# Side-chain changes in a minibinder against a Pseudomonas DUF4440 domain-containing protein

Target sequence: MLNAHVHLASCLERRRCEALLKSDQAELDLLLSPKLVYMHSTGVRDNKNSFLTKLADGSLKYLSLEFSQIGAQASDDSLIVTGLMTAKVLKAGQEKAVSSLFMTVWANEELAGGRRWRLFAHQGCPKV

Starting binder sequence: QERKLSREEVERLLRKLEADFIEAAKDLAKSAKEEGMSPEEYRKVYRLIYRSYVDWYRYILSRA

Predicted complex (target, then binder):
């Protein structure tokens, strides 16, 4: 009962996970809000454009990526998702293993062409 | 702002969206059995993921 929105969240996060892993610019451009605030577990901040640029030019590349422990709560037109990211990234030519707790906010934004759930915010936290 | 998608990109993205929806529906069906969801509970959750799928389908088509 408390997990009614976990299935929606899992669907959205699966899309995000696959798109990040494949550096899928077209999918990410659709899925990410133009208002995106992306806070990395390292303390680095990105907006939509700077985040997509890092994926497009390869300065950030996910070599492996898995989201797990998905929890979700809805409030009005917002969906708050929590989970665990386990990844291997290539950043500045160096491979790094990353394990982070994350919180995302998805907004059911009213835009041209109707309403749809888009990633509005992300905050990562290192898991040591 | 929002860029147009080629016909090929639209077709690819719609195929991916459909596959993701099918997988989400399968996961829901599995959870419904394992958790003993009422029919009302099942329909509520299904409507959430289906509405998201339909909204995205129409949007992707509009970007062609």

Every structure and outcome here came from computation, and no affinity was measured.

## 1. A24I

Ala24, on the binder's first helix, rested against the target's Cys11. Replacing it with isoleucine was predicted to be severely damaging, and the starting design remained the parent.

Ile24 still reached Cys11, but binder Asp20 came away from target Arg15, and binder Trp56 lost its hydrogen bond to the backbone of target Trp117. A new hydrogen bond from binder Tyr59 to target Arg118 did not compensate. The bulky, branched side chain probably needed more room than the site offered and shifted the binder.

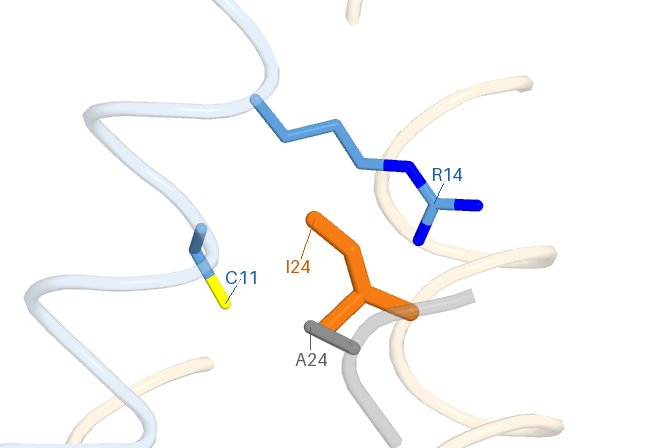
A24I beside target Cys11 and Arg14, with the old side chain in gray, the new one in orange and target residues in blue. Only one of the repeated predictions is pictured each time, with dashes for its possible hydrogen bonds; the discussion ignores those that don't recur across predictions.

## 2. Y59R

On the binder's second helix, Tyr59 lay against target Leu30 and Arg116. With arginine in its place, predicted affinity fell sharply, so the mutation was dropped.

Arg59 contacted target Gly113 and Arg116, bringing two positive charges together. Binder Trp56 also lost its hold on the target's Trp117 backbone and Arg118, although binder Asp20 gained a salt bridge to target Arg15. Repulsion from this arginine-rich stretch of the target was the likely problem.

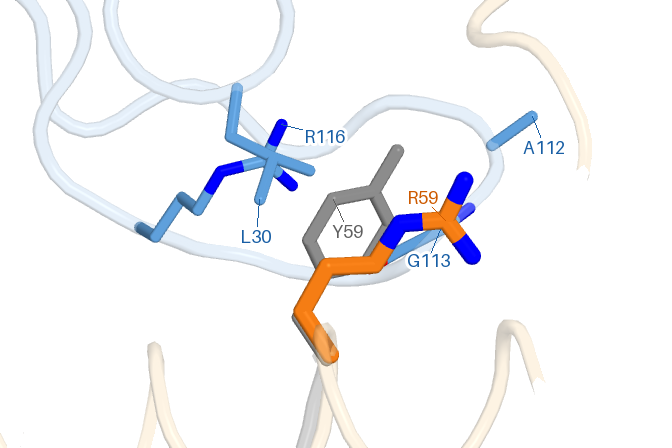
Y59R with target Leu30, Ala112, Gly113 and Arg116.

## 3. S52D

Binder Ser52, in the second helix, only grazed target Leu8, Leu12 and Trp117. The modelled interface improved when it became aspartate, and this candidate became the parent.

Asp52 settled against Leu8 and Trp117 and formed a salt bridge with target Arg15, while binder Asp20 stopped packing on that arginine. A carboxylate among hydrophobic residues is usually costly, but here it had a positive partner within reach. That pairing, along with the closer fit, plausibly explained the gain.

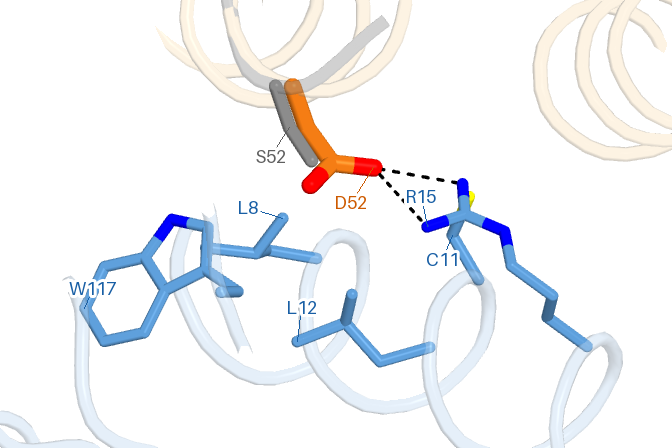
S52D among target Leu8, Cys11, Leu12, Arg15 and Trp117.

## 4. R12K

Arg12 in the binder's first helix formed a salt bridge with target Asp24. The calculation strongly disfavored lysine there, and the parent kept its arginine.

Lys12 preserved the bridge, and the binder even added contacts, from Leu13 to target Leu30 and from Arg63 to target Asp29. The contacts therefore did not explain the loss. Arginine's longer reach and ability to grip a carboxylate with two hydrogen bonds may have mattered.

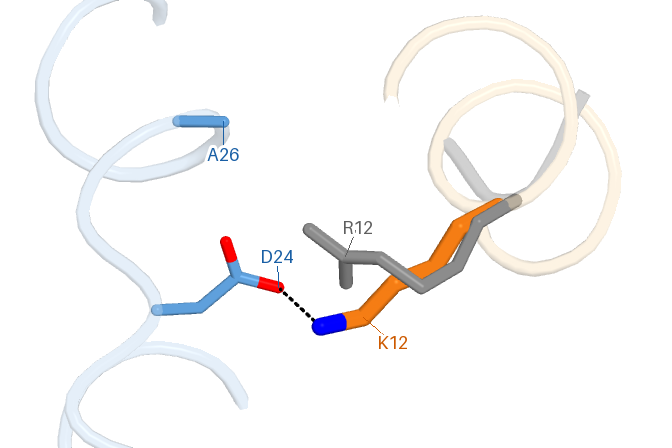
R12K near target Asp24 and Ala26.

## 5. E2Y

Glu2, in the binder's N-terminal loop, made a salt bridge to target Arg116. Tyrosine was predicted to be tolerated, but it offered no gain and was not kept.

Tyr2 found no stable partner. Elsewhere, binder Tyr59 hydrogen-bonded to target Arg118, and binder Arg63 engaged target Asp29 and Leu30. Either these offset the missing bridge, or an ion pair on a presumably mobile tail was worth little.

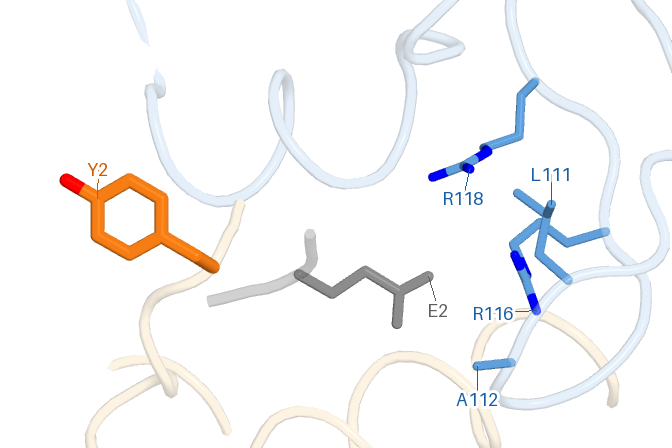
E2Y with target Leu111, Ala112, Arg116 and Arg118.

## 6. L48Q

Leu48 on the binder's second helix sat against Ala4, near the target's N-terminus. Glutamine was predicted to weaken binding, leaving the parent unchanged.

Gln48 merely brushed target Ala4, His5 and Leu8, and binder Lys44 lost contact with Ala4 too. Binder Arg63 picked up target Asp29 and Leu30, to no net benefit. A polar amide was probably a poor substitute for leucine on this largely nonpolar helix face.

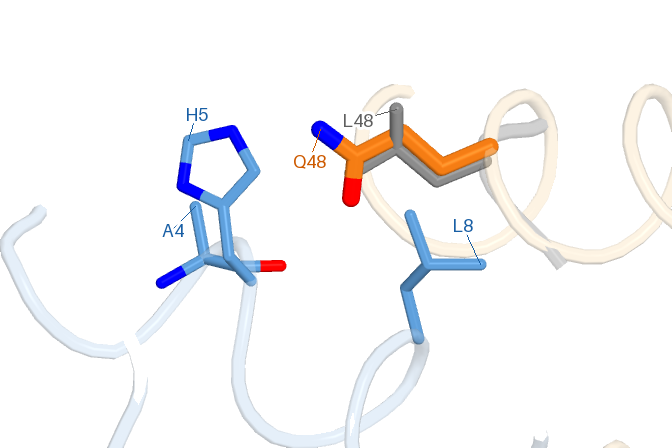
L48Q facing target Ala4, His5 and Leu8.

## 7. D55M

The binder's Asp55, also in the second helix, packed against target Arg115. With methionine there, the modelled interface deteriorated, and the mutation was discarded.

Met55 made only glancing contact with target Arg115 and Arg116, and binder Lys44 slipped off target Ala4. Although Asp55 had shown no salt bridge, its negative charge likely suited the neighboring arginines. Methionine gave up that attraction without packing well in return.

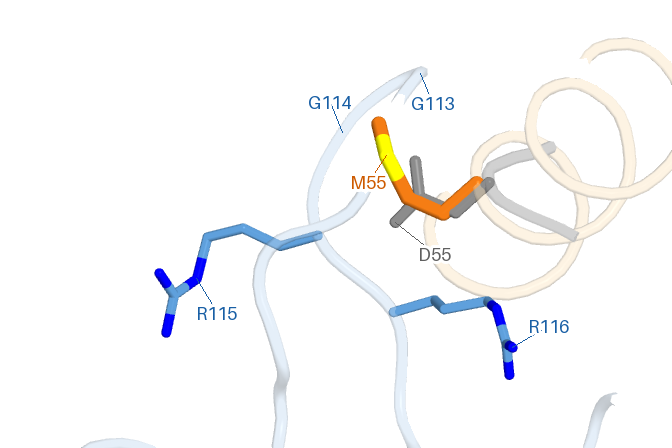
D55M next to target Gly113, Gly114, Arg115 and Arg116.

## 8. D55E

This candidate changed the same binder aspartate, lying against target Arg115, to glutamate. Predicted affinity held roughly level, and Asp55 stayed in the parent.

Glu55 retained the Arg115 contact. The binder also gained contacts from Ile49 to target His7, Tyr59 to target Arg118 and Arg63 to target Leu30. Set beside the methionine result, this suggested that negative charge mattered more than exact length at position 55.

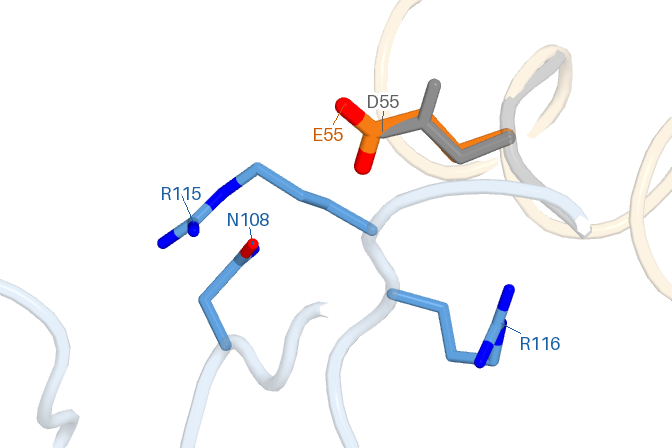
D55E with target Asn108, Arg115 and Arg116.

## 9. L48H

Binder Leu48, which contacted target Ala4, was next exchanged for histidine. The mutation was disfavored by the calculation and was not carried forward.

Like glutamine, His48 only skimmed target Ala4, His5 and Leu8. Binder Lys44 again left Ala4, and binder Arg63 again reached target Asp29 and Leu30. Two differently shaped polar residues giving the same pattern pointed to a need for hydrophobic packing here.

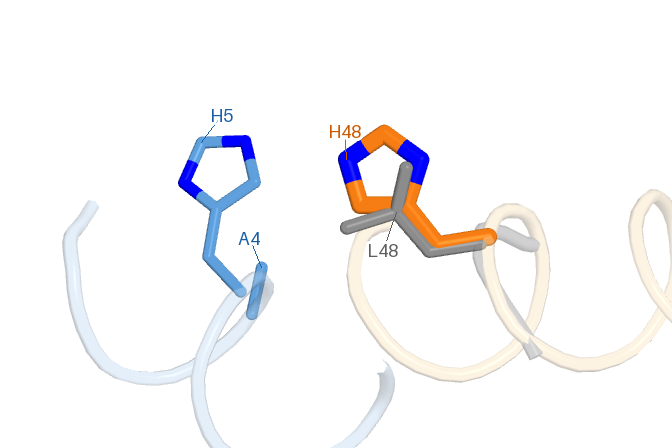
L48H beside target Ala4 and His5.

## 10. R3K

Arg3 in the binder's N-terminal loop had only a faint association with target Ala26 and Asp29. Switching to lysine made no appreciable difference to the modelled interface, so the parent stood.

Lys3 had no persistent contact with the target. The same substitution had been costly at binder position 12, but this loosely engaged arginine apparently had little to lose.

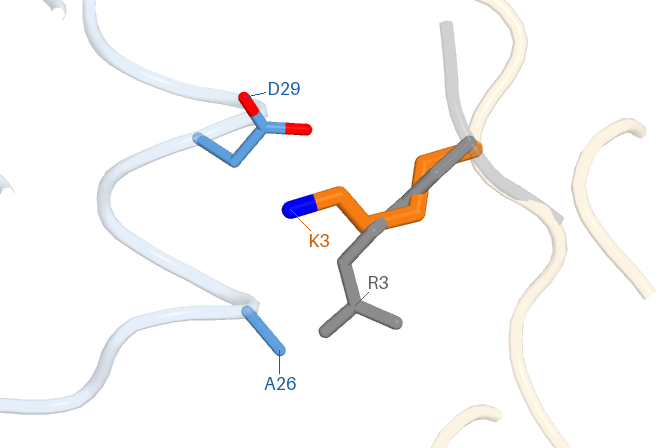
R3K near target Ala26 and Asp29.

## 11. L28I

In the binder's first helix, Leu28 leaned on target His7. The calculation was indifferent to isoleucine, and leucine was retained.

Ile28 drew back to a light touch on His7, while binder Ile49 gained packing against target Leu8. The two isomers are similarly hydrophobic, and the small loss and gain may have cancelled.

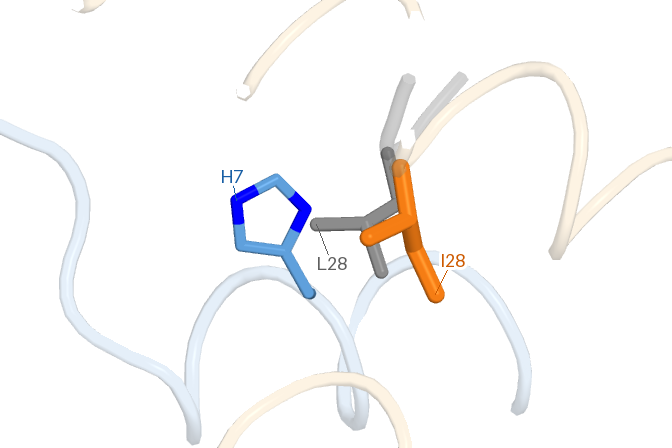
L28I opposite target His7.

## 12. V45A

Val45, on the binder's second helix, packed against target Ala4 and His7. Trimming it to alanine was predicted to strengthen binding, and V45A joined S52D in the new parent.

Ala45 kept both contacts despite its smaller size, and binder Leu48 now also reached target His5. Removing valine's branches may have let the helices sit closer together. Alanine's greater preference for helical structure could also have helped.

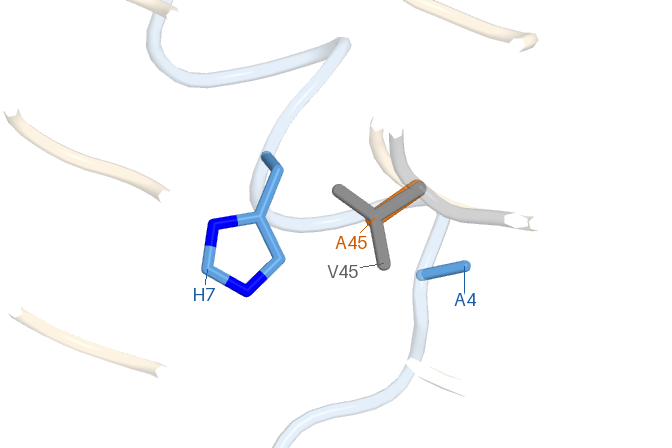
V45A against target Ala4 and His7.

## 13. L17W

Binder Leu17, in the first helix, scarcely reached target Arg15. Tryptophan left predicted affinity about where it was and was not adopted.

Trp17 spread across target Arg15, Glu27, Leu30 and Leu31 and hydrogen-bonded to Glu27. Binder Arg3 also gained target Asp29. However, binder Trp56 traded target Leu31 for Arg118, and binder Asp55 lost target Arg115. The large ring seemed to compete for surface the binder already used, so a richer set of contacts brought no net advantage.

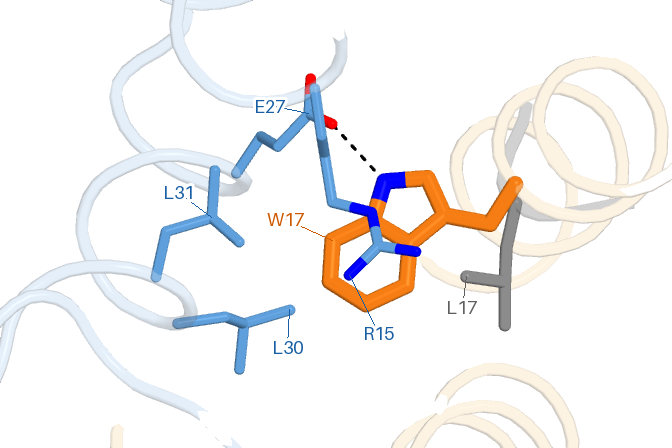
L17W with target Arg15, Glu27, Leu30 and Leu31.

## 14. K16Y

Lys16 on the binder's first helix lay against target Glu18 and Glu27 and formed salt bridges with both. Tyrosine was predicted to be tolerated, with no benefit that would change the parent.

Tyr16 gave up those bridges and packed on target Lys22. Meanwhile, binder Leu13 met target Ala26, and binder Asp20 and Trp56 both engaged target Arg15, the aspartate through a salt bridge. These rearrangements may have repaid the loss.

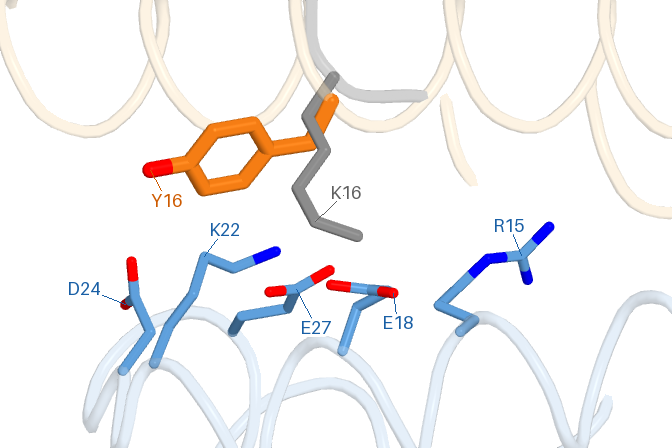
K16Y among target Arg15, Glu18, Lys22, Asp24 and Glu27.

## 15. A24S

Binder Ala24, the first-helix residue against target Cys11, was changed to serine. The modelled interface neither improved nor deteriorated appreciably, and alanine stayed.

Ser24 maintained the Cys11 contact and added a hydrogen bond to target Arg14, which perhaps just covered the cost of taking its hydroxyl out of water. Given the heavy penalty for isoleucine, small size appeared to be the main requirement.

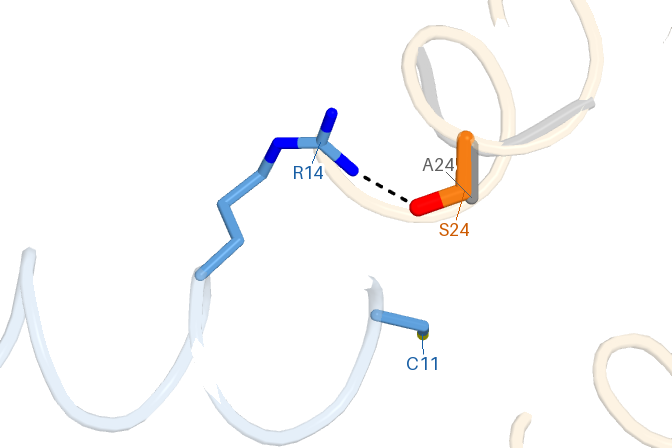
A24S beside target Cys11 and Arg14.

## 16. S31D

Ser31, further along the binder's first helix, made marginal contact with target His7. Aspartate was neutral in the calculation and was left out.

Asp31 remained peripheral, just brushing target Leu2 and His7. Unlike the aspartate at binder position 52, it formed no salt bridge, which probably explained why the same substitution achieved nothing here.

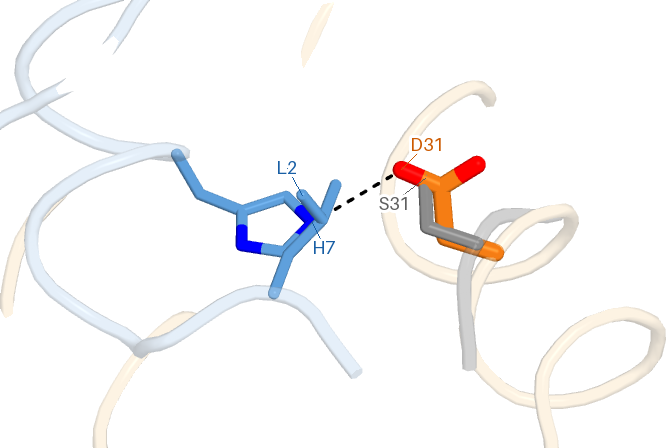
S31D near target Leu2 and His7.

## 17. E23D

The binder's Glu23, in the first helix, packed on target Arg14 and formed a salt bridge with it. Predicted binding was essentially unchanged by aspartate, and the parent was retained.

The shorter Asp23 lost the bridge and hardly reached Arg14. That ion pair may have been dispensable because binder Asp27, one helical turn away, could pair with the same arginine.

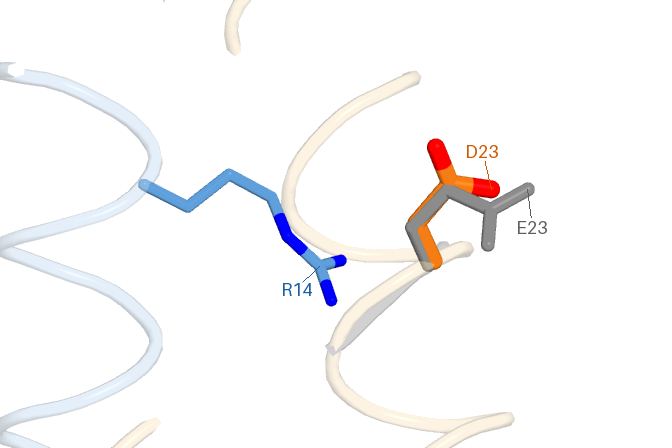
E23D with target Arg14.

## 18. L5F

Leu5, in the binder's N-terminal loop, lightly touched target Ala26 and Leu30. With phenylalanine, predicted affinity stayed about the same, so this mutation was also set aside.

Phe5 packed properly on both residues, and binder Leu13 gained contact with them too. The contacts gave no clear reason why this failed to help, though holding a flexible loop in place could have offset the extra packing.

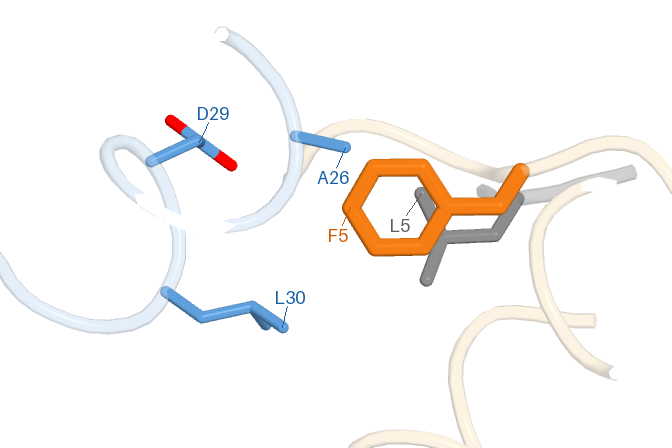
L5F with target Ala26, Asp29 and Leu30.

## 19. Y59D

Binder Tyr59, resting on target Leu30 and Arg116 from the second helix, was mutated to aspartate. This was predicted to be advantageous, and the candidate replaced the parent.

Asp59 left Leu30, packed against target Gly113 and Arg116, and formed salt bridges with Arg116 and Arg118. Binder Glu2 lost its own bridge to Arg118, but binder Trp56 gained target Arg15 and Glu27, and binder Arg63 paired with target Asp29. Arginine at position 59 had likewise met Gly113 and Arg116 and fared far worse, so the sign of the charge was the likeliest explanation.

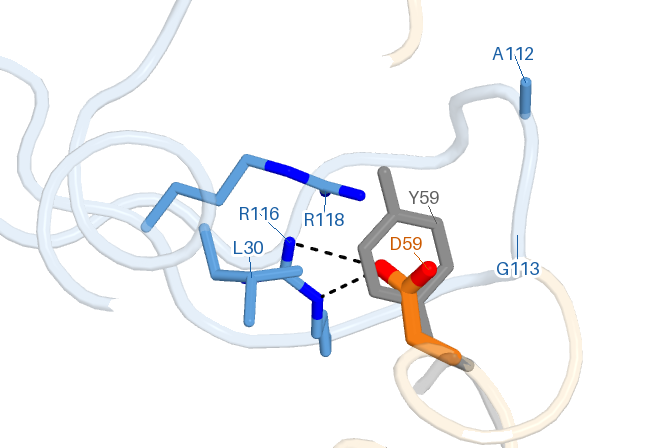
Y59D with target Leu30, Ala112, Gly113, Arg116 and Arg118.

## The final design and what the target wants

The best design overall combined S52D, V45A and Y59D. The calculation favored it over the starting binder by a wide margin and modelled its interface with confidence.

Final binder sequence: QERKLSREEVERLLRKLEADFIEAAKDLAKSAKEEGMSPEEYRKAYRLIYRDYVDWYRDILSRA

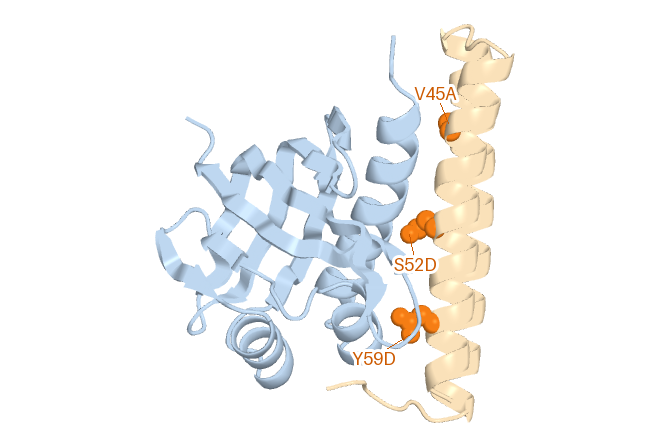
The whole final complex, with the target in pale blue, the binder in pale orange and the side chains that differ from the start as orange spheres.

The predictions favored acidic side chains along the binder's second helix, facing the target's arginines: Asp52 for Arg15, aspartate or glutamate at 55 beside Arg115, and Asp59 for Arg116 and Arg118. On the first helix, they favored arginine specifically at binder position 12, opposite target Asp24.

Along the target's N-terminal helix, the calculation preferred a close, mostly nonpolar fit. That meant alanine at binder position 45 against target Ala4 and His7, leucine at 48 against target Ala4, His5 and Leu8, and alanine or serine at 24 against target Cys11. Binder Trp56 and Ile60 covered target Leu30, and binder Ile49 covered target His7 and Leu8, although none of these binder residues was varied.

Binder positions 2, 3, 5, 16, 17, 23, 28 and 31 each tolerated the one substitution tried, without a predicted gain. The changes the predictions argued against were bulk at binder position 24, lysine at 12, polar residues at 48, loss of the acid at 55 and a positive charge at 59.